User: The target is a transcription regulator TrmB N-terminal domain-containing protein from Archaea.
Target sequence: MYEYKLNLQKVTEQLLKFGLTSNQAKIYIYLGKYGPRSAPEVFKALQLPRTETYFILNVLESRGIVTAELSSPTKYSALPLDQTLSTLVNTEKEKLDTLEQQKKDLIELWDKVPSYVIETNETKTEKMQTIQGNDAYT
Starting binder: SERERRMRRLRREVREIVGGDPEALEEFLRYLANPNRPRVSAREYTLSINADEEDGMYYVFLFRGAEPLLRAIVPQ

The two are predicted to dock like this:
Amino acid sequence: MYEYKLNLQKVTEQLLKFGLTSNQAKIYIYLGKYGPRSAPEVFKALQLPRTETYFILNVLESRGIVTAELSSPTKYSALPLDQTLSTLVNTEKEKLDTLEQQKKDLIELWDKVPSYVIETNETKTEKMQTIQGNDAYT
Amino acid sequence: SERERRMRRLRREVREIVGGDPEALEEFLRYLANPNRPRVSAREYTLSINADEEDGMYYVFLFRGAEPLLRAIVPQ
């Protein structure tokens, strides 16, 4: 009994590492283990708020790890775990690629910022240059 | 009616978000008037209408890619 709960908890915790929230992981796992379900079946079984369940199902669908069947009522299914993990990893790869480009852009922008602009305004910079030619502290 | 008030607000909010994209806006407004499928996508946007038969409500979401931009609840 406790071994099964611990394994379920471990699976949930691992899915968080792939970028799912706790409730997103719970809904994905439920669909993966029980097969196609309507949104009311999901929020009743997991005791989740109705609005949050519809929202999460649509988030998971937009991420490409849950599909909706054209039936009445609409039924949701989890894609296979291996396909889901590949999709989630590819999302992180795309984020990393974006950061690498942003890094290049930021370094270029940084090189365009003169150091004297950061510490002084134009008026202070002119006064500082004059003061260096004269002893301001005696 | 309450349904008409919420639908007018929903259309206005969709215009504010996707109005810079006239073809997408036209398709989404047509879908709101006749939700004949679970979702519609145009450009980077996706609009979904989810019917709950137990409470008689539509749960409506607008996404840009995977980013949620709008949530609405409208009587069927």
Structures and outcomes here are all computed: each verdict rests on how well a predicted interface scores, not on a binding assay. The first variant has histidine in place of Asn50, in the binder's second strand, and asparagine in place of Gly65, in a loop. How does it compare with the starting design?

Reply: Predicted affinity decreases, so the starting design remains the current lead. The contacts don't show why. Binder Asn50 lies against target Tyr54 and hydrogen-bonds to target Asn58 and Tyr76, and His50 is modelled doing all of this too. Residue 65 only grazes target Ser62, before and after.

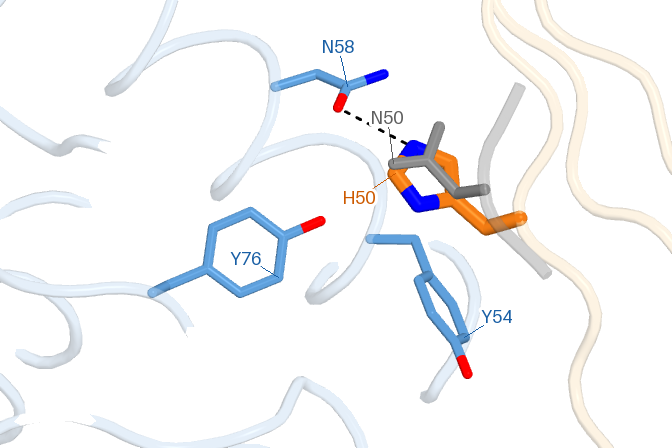
Close-up of histidine (orange) in place of binder Asn50 (gray), with target Tyr54, Asn58 and Tyr76 in blue. These views use one predicted model apiece and draw its polar contacts as dashes; the text goes by what most predictions agree on, which may be fewer bonds.

User: Next, three substitutions on the starting design: alanine in place of Arg39 in the first strand, histidine in place of Tyr59 in the third, and glutamate in place of Arg71 in the fourth. What happens?

Reply: There is a large drop in predicted affinity, and the lead is unchanged. Arg39 forms a salt bridge with target Glu61; Ala39 cannot, and rests on target Asn58 instead. Tyr59 covers target Arg50, Thr51 and Tyr54, whereas His59 keeps only a hydrogen bond to Arg50. Glu71 trades contact with target Phe55 for a salt bridge with Arg50, but the whole pose shifts and Asp52 loses its own salt bridge to that same arginine. Losing the charge pair at Glu61 probably hurts, though three changes at once leave the blame shared.

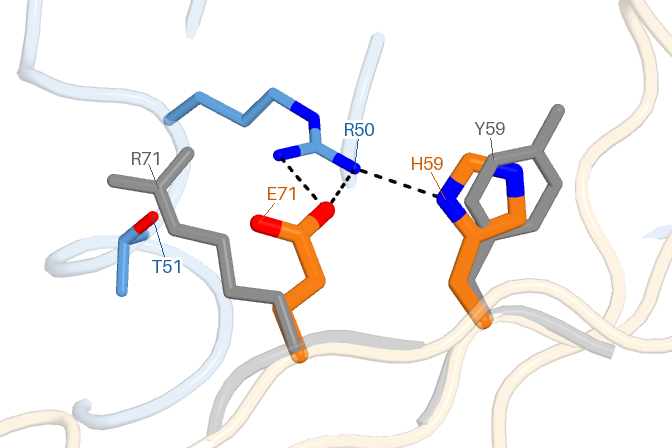
Close-up of histidine in place of binder Tyr59 and glutamate in place of Arg71, the old binder laid onto the new pose, with target Arg50 and Thr51.

User: Now glutamate in place of Arg39, tyrosine in place of Phe63 in the third strand, and leucine in place of Arg71, again on the starting design?

Reply: Predicted affinity decreases sharply; the starting design still leads. The model finds no pose it can trust, so no new contacts can be read. In the lead, Arg39 pairs with target Glu61, Phe63 sits among target Asn58, Val59 and Ser62, and Arg71 lies on Phe55. Glu39 would bring a negative charge towards Glu61, and that repulsion is a likely contributor, though the variant doesn't isolate it.

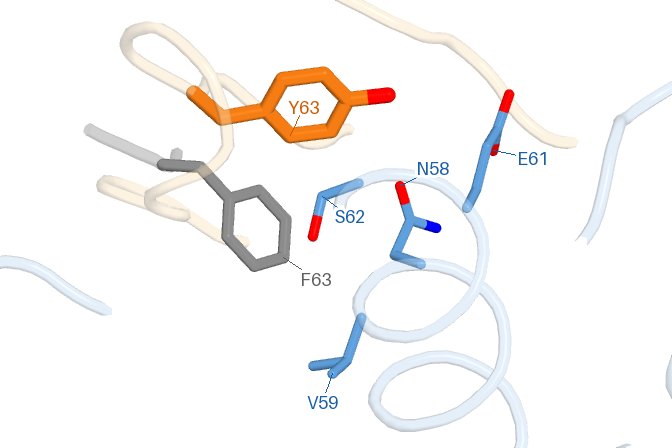
Close-up of tyrosine in place of binder Phe63, with target Asn58, Val59, Glu61 and Ser62.

User: What about methionine in place of Pro38 in the first strand, methionine in place of Phe61 in the third, and glutamate in place of Arg71?

Reply: Predicted affinity hardly changes, and the lead stays as it is. Pro38 touches only target Leu70, while the longer Met38 reaches Ala68, Leu70 and Thr74. Met61 keeps Phe55 and Asn58 but gives up Tyr54, and Glu71 still lies on Phe55. Elsewhere Tyr59 gains Phe55, while Ser48 loses its hydrogen bond to Asn58 and Pro68 loses Phe55. Gains and losses may simply offset one another.

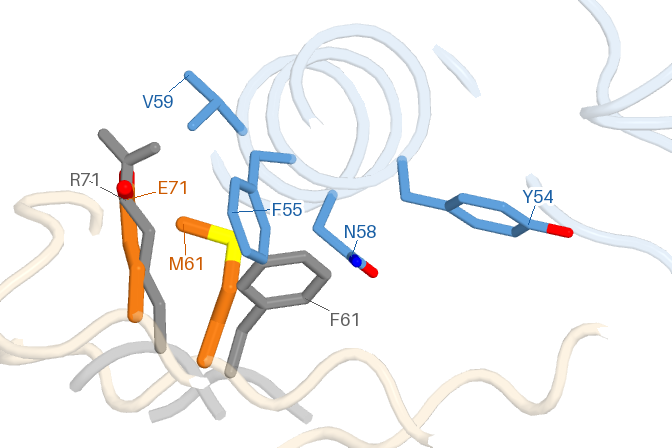
Close-up of methionine in place of binder Phe61 and glutamate in place of Arg71, with target Tyr54, Phe55, Asn58 and Val59.

User: Next come two neighbouring loop residues and a strand residue: methionine in place of Glu54, glutamate in place of Asp55, and aspartate in place of Tyr59. Does the starting design tolerate them?

Reply: Predicted affinity falls a long way, so none is carried forward. The variant has no reliable pose. In the lead, Glu54 forms a salt bridge with target Lys44, Asp55 forms one with target Arg50, and Tyr59 spreads over Arg50, Thr51 and Tyr54. Met54 has no charge to offer Lys44, which may be part of the problem.

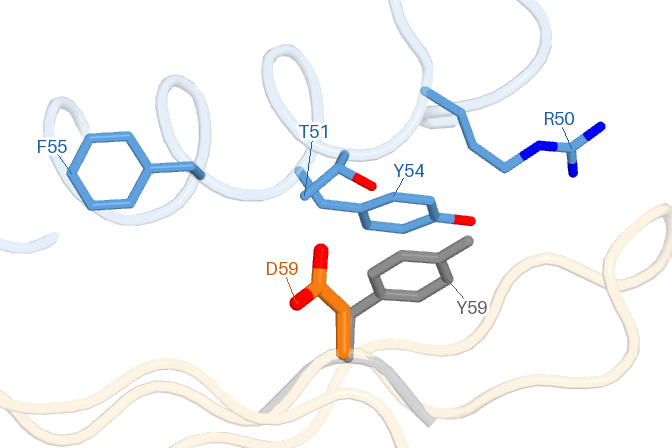
Close-up of aspartate in place of binder Tyr59, laid onto the earlier design's pose, with target Arg50, Thr51, Tyr54 and Phe55.

User: And leucine in place of Ala51 in the second strand, with tyrosine in place of both Glu54 and Asp55?

Reply: Again the predicted affinity decreases by a large margin, and the starting design holds its place. No dependable pose emerges. Ala51 makes only slight contact with target Tyr54, but the two acids face target Lys44 and Arg50. Tyrosine offers bulk there without a negative charge, so the lost charge pairing is a reasonable suspect. Leu51 could matter as well.

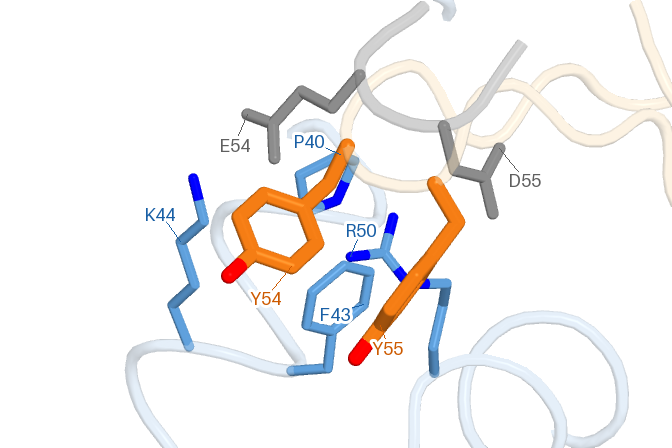
Close-up of tyrosine in place of binder Glu54 and Asp55, laid onto the earlier design's pose, with target Pro40, Phe43, Lys44 and Arg50.

User: The next variant has arginine in place of Tyr31, in the second helix, and alanine in place of Ser48, in the second strand. How does it fare?

Reply: Predicted affinity increases, and both substitutions carry forward in a new current lead. Residue 31 has no steady contact with the target in either form. Ser48 gives up its hydrogen bond to target Asn58, leaving Ala48 just brushing it. Meanwhile binder Arg39 gains hydrogen bonds to Asn58's backbone and to Ser62, although Phe61 loses Asn58. The smaller Ala48 may let Arg39 settle better, but the pair is not separated.

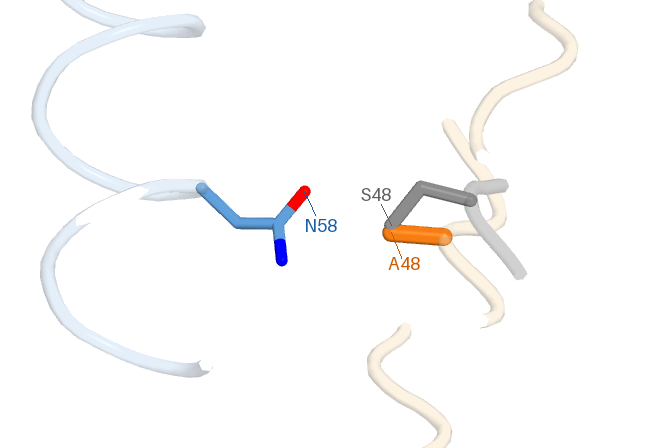
Close-up of alanine in place of binder Ser48, with target Asn58.

User: On this lead, what do phenylalanine in place of Arg39 and glutamate in place of Asp55 do?

Reply: They bring a large decrease in predicted affinity, so both are dropped. Phe39 still rests on target Asn58 and Glu61, but the salt bridge to Glu61 and the hydrogen bonds to Asn58 and Ser62 are gone. Glu55 stays against target Arg50 without the salt bridge that Asp55 makes. Contact without charge pairing seems a poor exchange here, whichever position costs more.

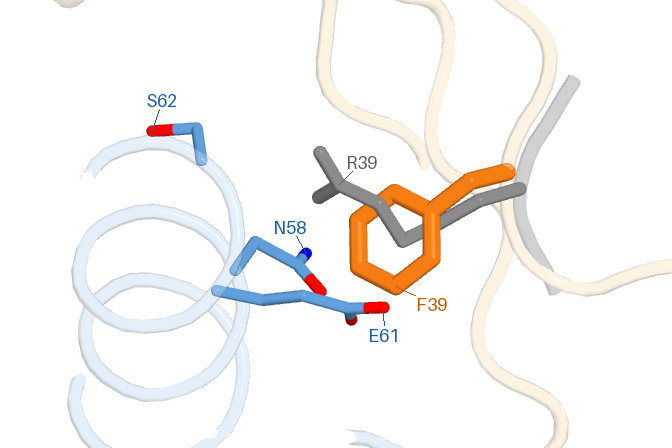
Close-up of phenylalanine in place of binder Arg39, with target Asn58, Glu61 and Ser62.

User: Consider the fourth strand: serine in place of Arg71 and tryptophan in place of Ile73.

Reply: Predicted affinity stays about level, and the current lead is kept. Ser71 is too short to hold Arg71's place on target Phe55, and Trp73 loses the faint contact Ile73 has with target Thr51. Binder Asp52 gains some contact with Arg50. These two positions may contribute little in this setting.

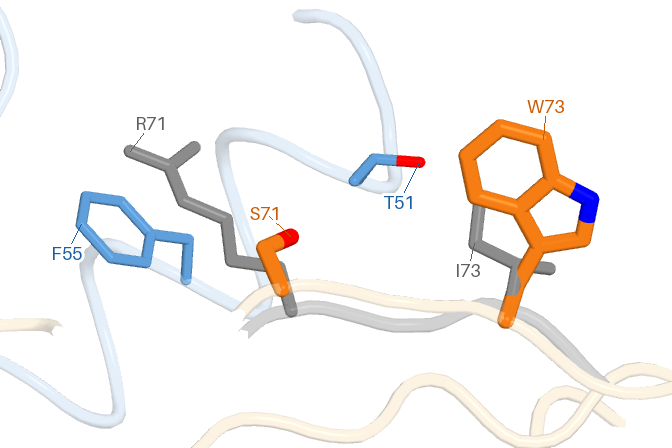
Close-up of serine in place of binder Arg71 and tryptophan in place of Ile73, with target Thr51 and Phe55.

User: Now four together on the current lead: glutamate in place of Ala48, proline in place of Ala51, histidine in place of Tyr59, and tryptophan in place of Phe63?

Reply: The predicted affinity drops heavily, and the lead survives. The model gives no pose worth reading. Before the change, Ala48 and Ala51 touch the target only lightly, while Tyr59 covers target Thr51 and Tyr54, and Phe63 sits against Phe55, Asn58 and Val59. Proline fits poorly inside a strand, so Pro51 may disturb the fold, but any of the four could be responsible.

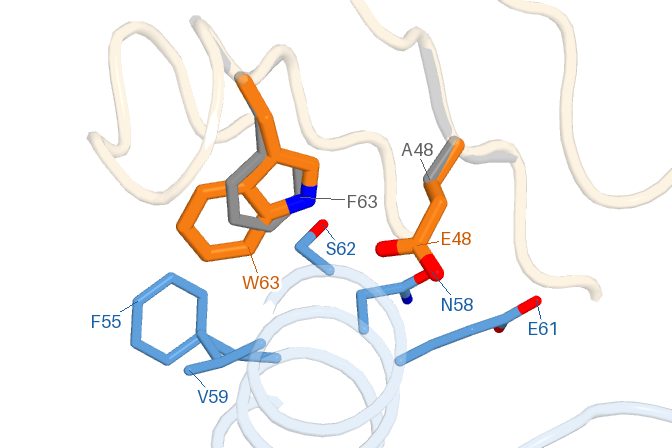
Close-up of tryptophan in place of binder Phe63 and glutamate in place of Ala48, laid onto the earlier design's pose, with target Phe55, Asn58, Val59, Glu61 and Ser62.

User: What if arginine stands in place of Asp55, glutamine in place of Gly65, and isoleucine in place of Arg71?

Reply: Predicted affinity decreases strongly; the lead doesn't change. Arg55 sets a positive charge beside target Arg50, where Asp55 has a salt bridge, and this repulsion is the likeliest cause. The pose shifts, Asp52 loses its contacts with target Tyr54, and Glu54 loses its salt bridge to Lys44. Gln65 still only grazes Ser62, and Ile71 has just a light hold on Phe55.

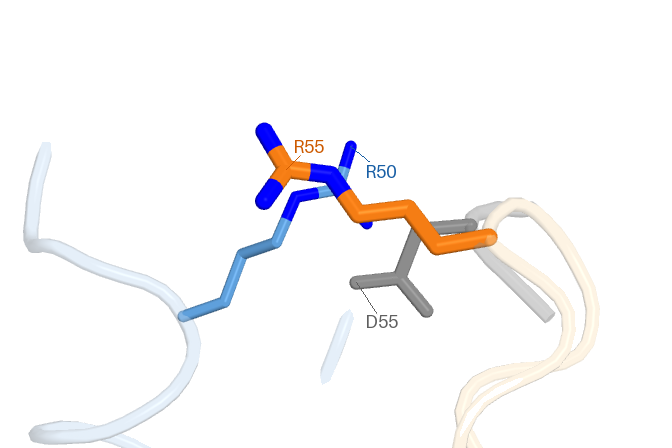
Close-up of arginine in place of binder Asp55, with target Arg50.

User: And glutamine in place of Arg37, in the loop before the first strand, with tyrosine in place of Ala51?

Reply: There is little or no change in predicted affinity, so the current lead stays. Arg37 has only a slight touch on target Leu70, which Gln37 loses. Tyr51, despite its size, meets target Tyr54 no more closely than Ala51 does. With so little contact altered, a flat result is unsurprising.

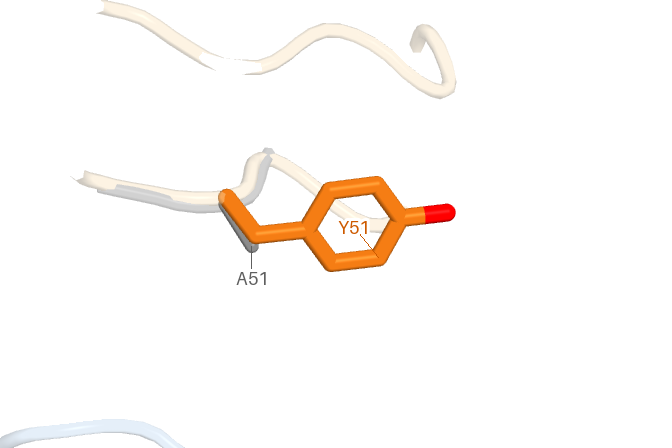
Close-up of tyrosine in place of binder Ala51, with no target residue close enough to be drawn.

User: The next variant has asparagine in place of Ala48, phenylalanine in place of Tyr59, and phenylalanine in place of Arg71. Does the added contact potential pay?

Reply: No, predicted affinity decreases by a wide margin, and the lead is retained. Yet several contacts grow: Asn48 hydrogen-bonds to target Asn58, Phe59 covers Arg50 as well as Thr51 and Tyr54, and Phe61 and Phe63 pick up Asn58 and Ser62. Phe71 moves from Phe55 to Thr51. Against that, Arg39 loses its hydrogen bonds to Asn58 and its close fit against Glu61. That loosening may count, but the contacts don't fully explain so large a fall.

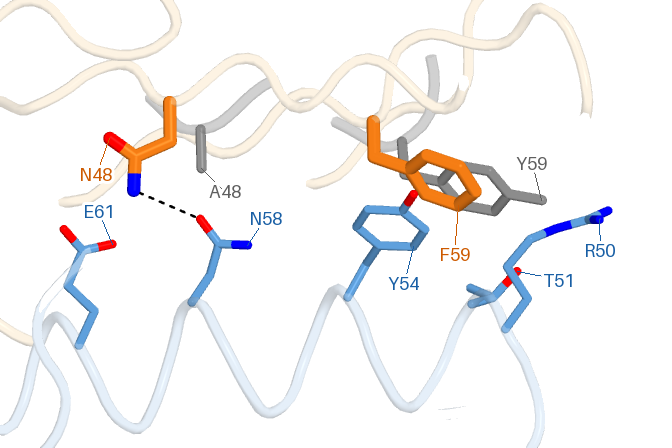
Close-up of phenylalanine in place of binder Tyr59 and asparagine in place of Ala48, with target Arg50, Thr51, Tyr54, Asn58 and Glu61.

User: Phenylalanine in place of Tyr59 comes up again, now with arginine in place of Glu54 and valine in place of Pro68 in the fourth strand. What is the prediction?

Reply: A large decrease in predicted affinity, with no trustworthy pose, so the lead stands. Glu54 forms salt bridges with both target Lys44 and Arg50 in the lead. Arg54 would put like charge near both, a plausible source of trouble. Pro68 normally lies on target Phe55, and neither its replacement nor Phe59 can be cleared.

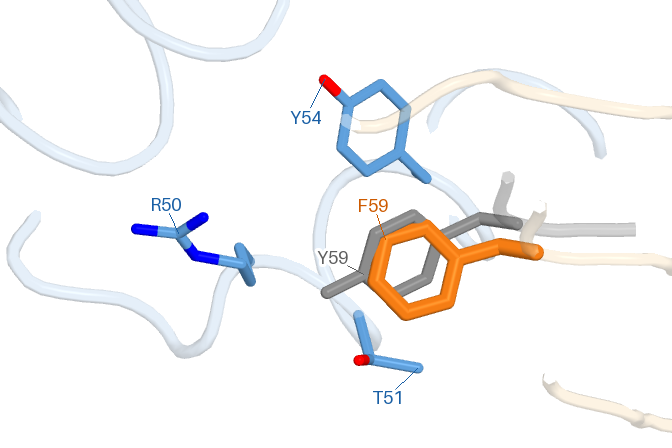
Close-up of phenylalanine in place of binder Tyr59, with target Arg50, Thr51 and Tyr54.

User: Next, arginine in place of Pro38, glutamine in place of Asn50, serine in place of Ala51, and arginine in place of Ile73?

Reply: Predicted affinity decreases, and all four are left behind. Arg38 does gain a salt bridge with target Glu61 and contact with Thr74. But Gln50 keeps Tyr54 and the hydrogen bond to Tyr76 while losing the one to Asn58, and Arg39 loses its hydrogen bond to Asn58's backbone. Ser51 and Arg73 touch the target as lightly as before. Glutamine's extra length may suit this spot less well than asparagine, though the mix hides each share.

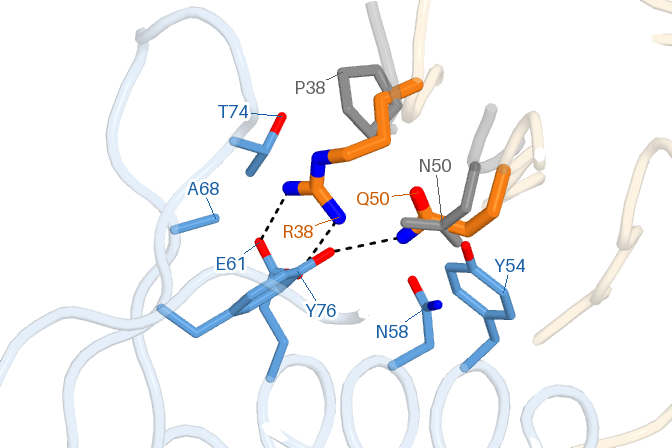
Close-up of glutamine in place of binder Asn50 and arginine in place of Pro38, with target Tyr54, Asn58, Glu61, Ala68, Thr74 and Tyr76.

User: How about glutamine in place of Glu13 in the first helix, glycine in place of Pro38, and valine in place of Ile73?

Reply: Predicted affinity increases, and all three join the current lead. Residue 13 has no steady target contact, and Val73 grazes target Thr51 just as Ile73 does. Gly38 barely meets Leu70, where Pro38 barely meets Thr74. Next to it, Arg37 now hydrogen-bonds to Ser71's backbone and to Thr74, and Phe61 regains Asn58, while Arg39 loses its hydrogen bond to Asn58's backbone. Flexible glycine may free Arg37 to reach the target, but that is an inference from a combined change.

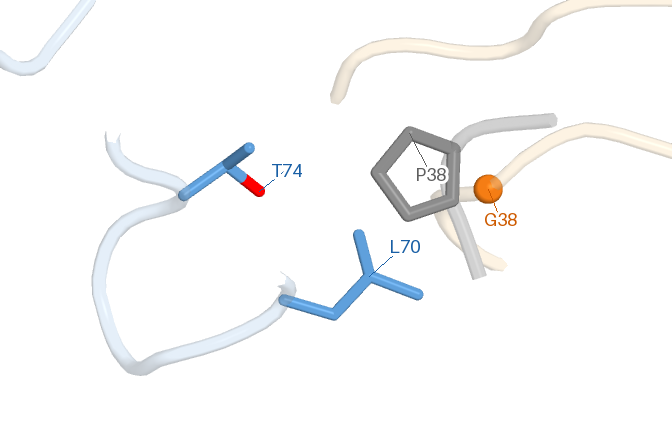
Close-up of glycine in place of binder Pro38, with target Leu70 and Thr74.

User: Now four substitutions on that lead: serine in place of Asn36, glutamate in place of Arg37, glycine in place of Arg43, and serine in place of Thr46.

Reply: Predicted affinity increases again, and the variant becomes the current lead with all four included. Only residue 37 touches the target. Glu37 gives up Arg37's hydrogen bonds to the backbone of Leu70 and Ser71, but keeps its hydrogen bond to Thr74 and rests on both Leu70 and Thr74. Arg39 recovers its hydrogen bond to Asn58's backbone, and Tyr59 regains Arg50. Those recoveries may help; the contacts don't say which substitution brings them.

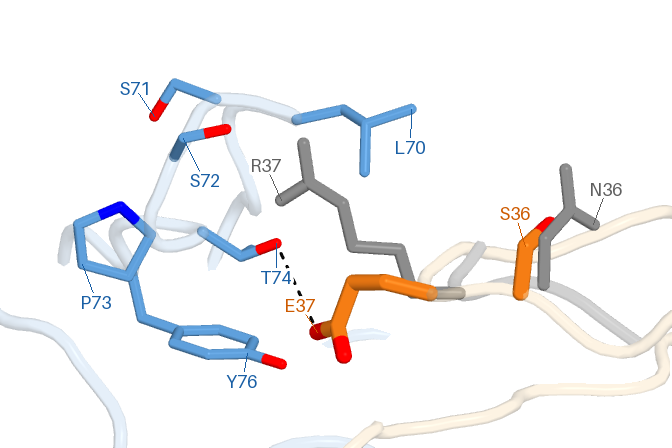
Close-up of glutamate in place of binder Arg37 and serine in place of Asn36, with target Leu70, Ser71, Ser72, Pro73, Thr74 and Tyr76.

User: On this lead, what follows from alanine in place of Gly38, glutamate in place of Asp55, and leucine in place of Phe63?

Reply: Predicted affinity decreases, and the three are not kept. Leu63 holds target Val59 but loses Asn58 and Ser62, perhaps because it is smaller than phenylalanine and has no ring. Glu55 again touches Arg50 without a salt bridge, and Ala38 has no steady contact. Tyr59 loses Arg50 and Phe61 loses Asn58. Ala48 gains contact with Asn58, and Gly65's backbone gains a hydrogen bond to Ser62, but these don't compensate.

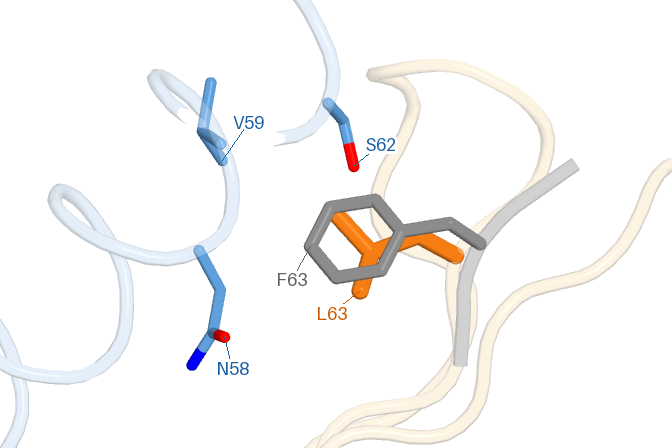
Close-up of leucine in place of binder Phe63, with target Asn58, Val59 and Ser62.

User: Which design is best overall, and what does this target want from a binder?

Reply: The best is the current lead, last improved by the variant with Glu37. Its predicted affinity is far above that of the starting design.
Final binder: SERERRMRRLRRQVREIVGGDPEALEEFLRRLANPSEGRVSAGEYSLAINADEEDGMYYVFLFRGAEPLLRAVVPQ

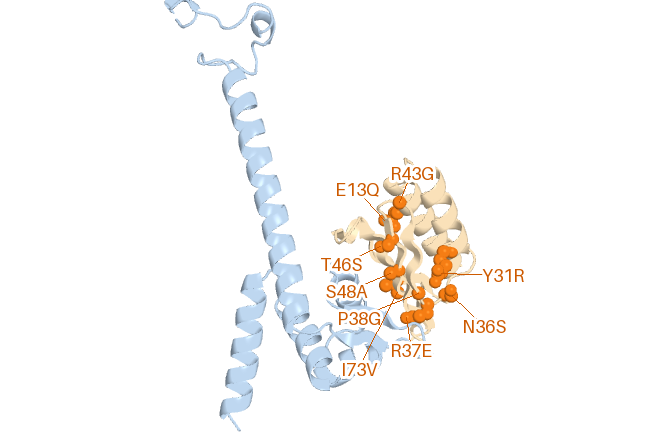
The whole final complex, target pale blue and binder pale orange, with the side chains that differ from the start as orange spheres.

The predictions favor a binder that matches the target's charges and fills the surface between them. Target Lys44 and Arg50 call for acids: Glu54 and Asp55, with Asp52 also pairing with Arg50. Every replacement tried at 54 or 55 comes with a decrease, even glutamate for Asp55, though always alongside other changes. Target Glu61 calls for a positive charge, supplied by Arg39; alanine, glutamate and phenylalanine there all accompany large drops.

Between these charges, the predictions favor aromatic side chains. Tyr59 covers Arg50, Thr51 and Tyr54, and even phenylalanine fares badly in its company. Phe63 sits on Asn58, Val59 and Ser62, and none of tyrosine, tryptophan or leucine does well in its variant. Phe61 looks more forgiving, since a variant with methionine holds level. Asn50, facing Tyr54, Asn58 and Tyr76, is best left alone, as both histidine and glutamine come with decreases.

Position 48 seems to want something small: alanine is in the lead, while variants with asparagine or glutamate fall. Near Leu70 and Thr74, Gly38 and Glu37 arrive with gains, but in groups, so their own shares are uncertain. Arg71 is harder to read, because variants replacing it range from level to much worse. Above all, avoid positive charge facing Lys44 and Arg50 or negative charge facing Glu61, and don't expect added contact alone to raise predicted affinity.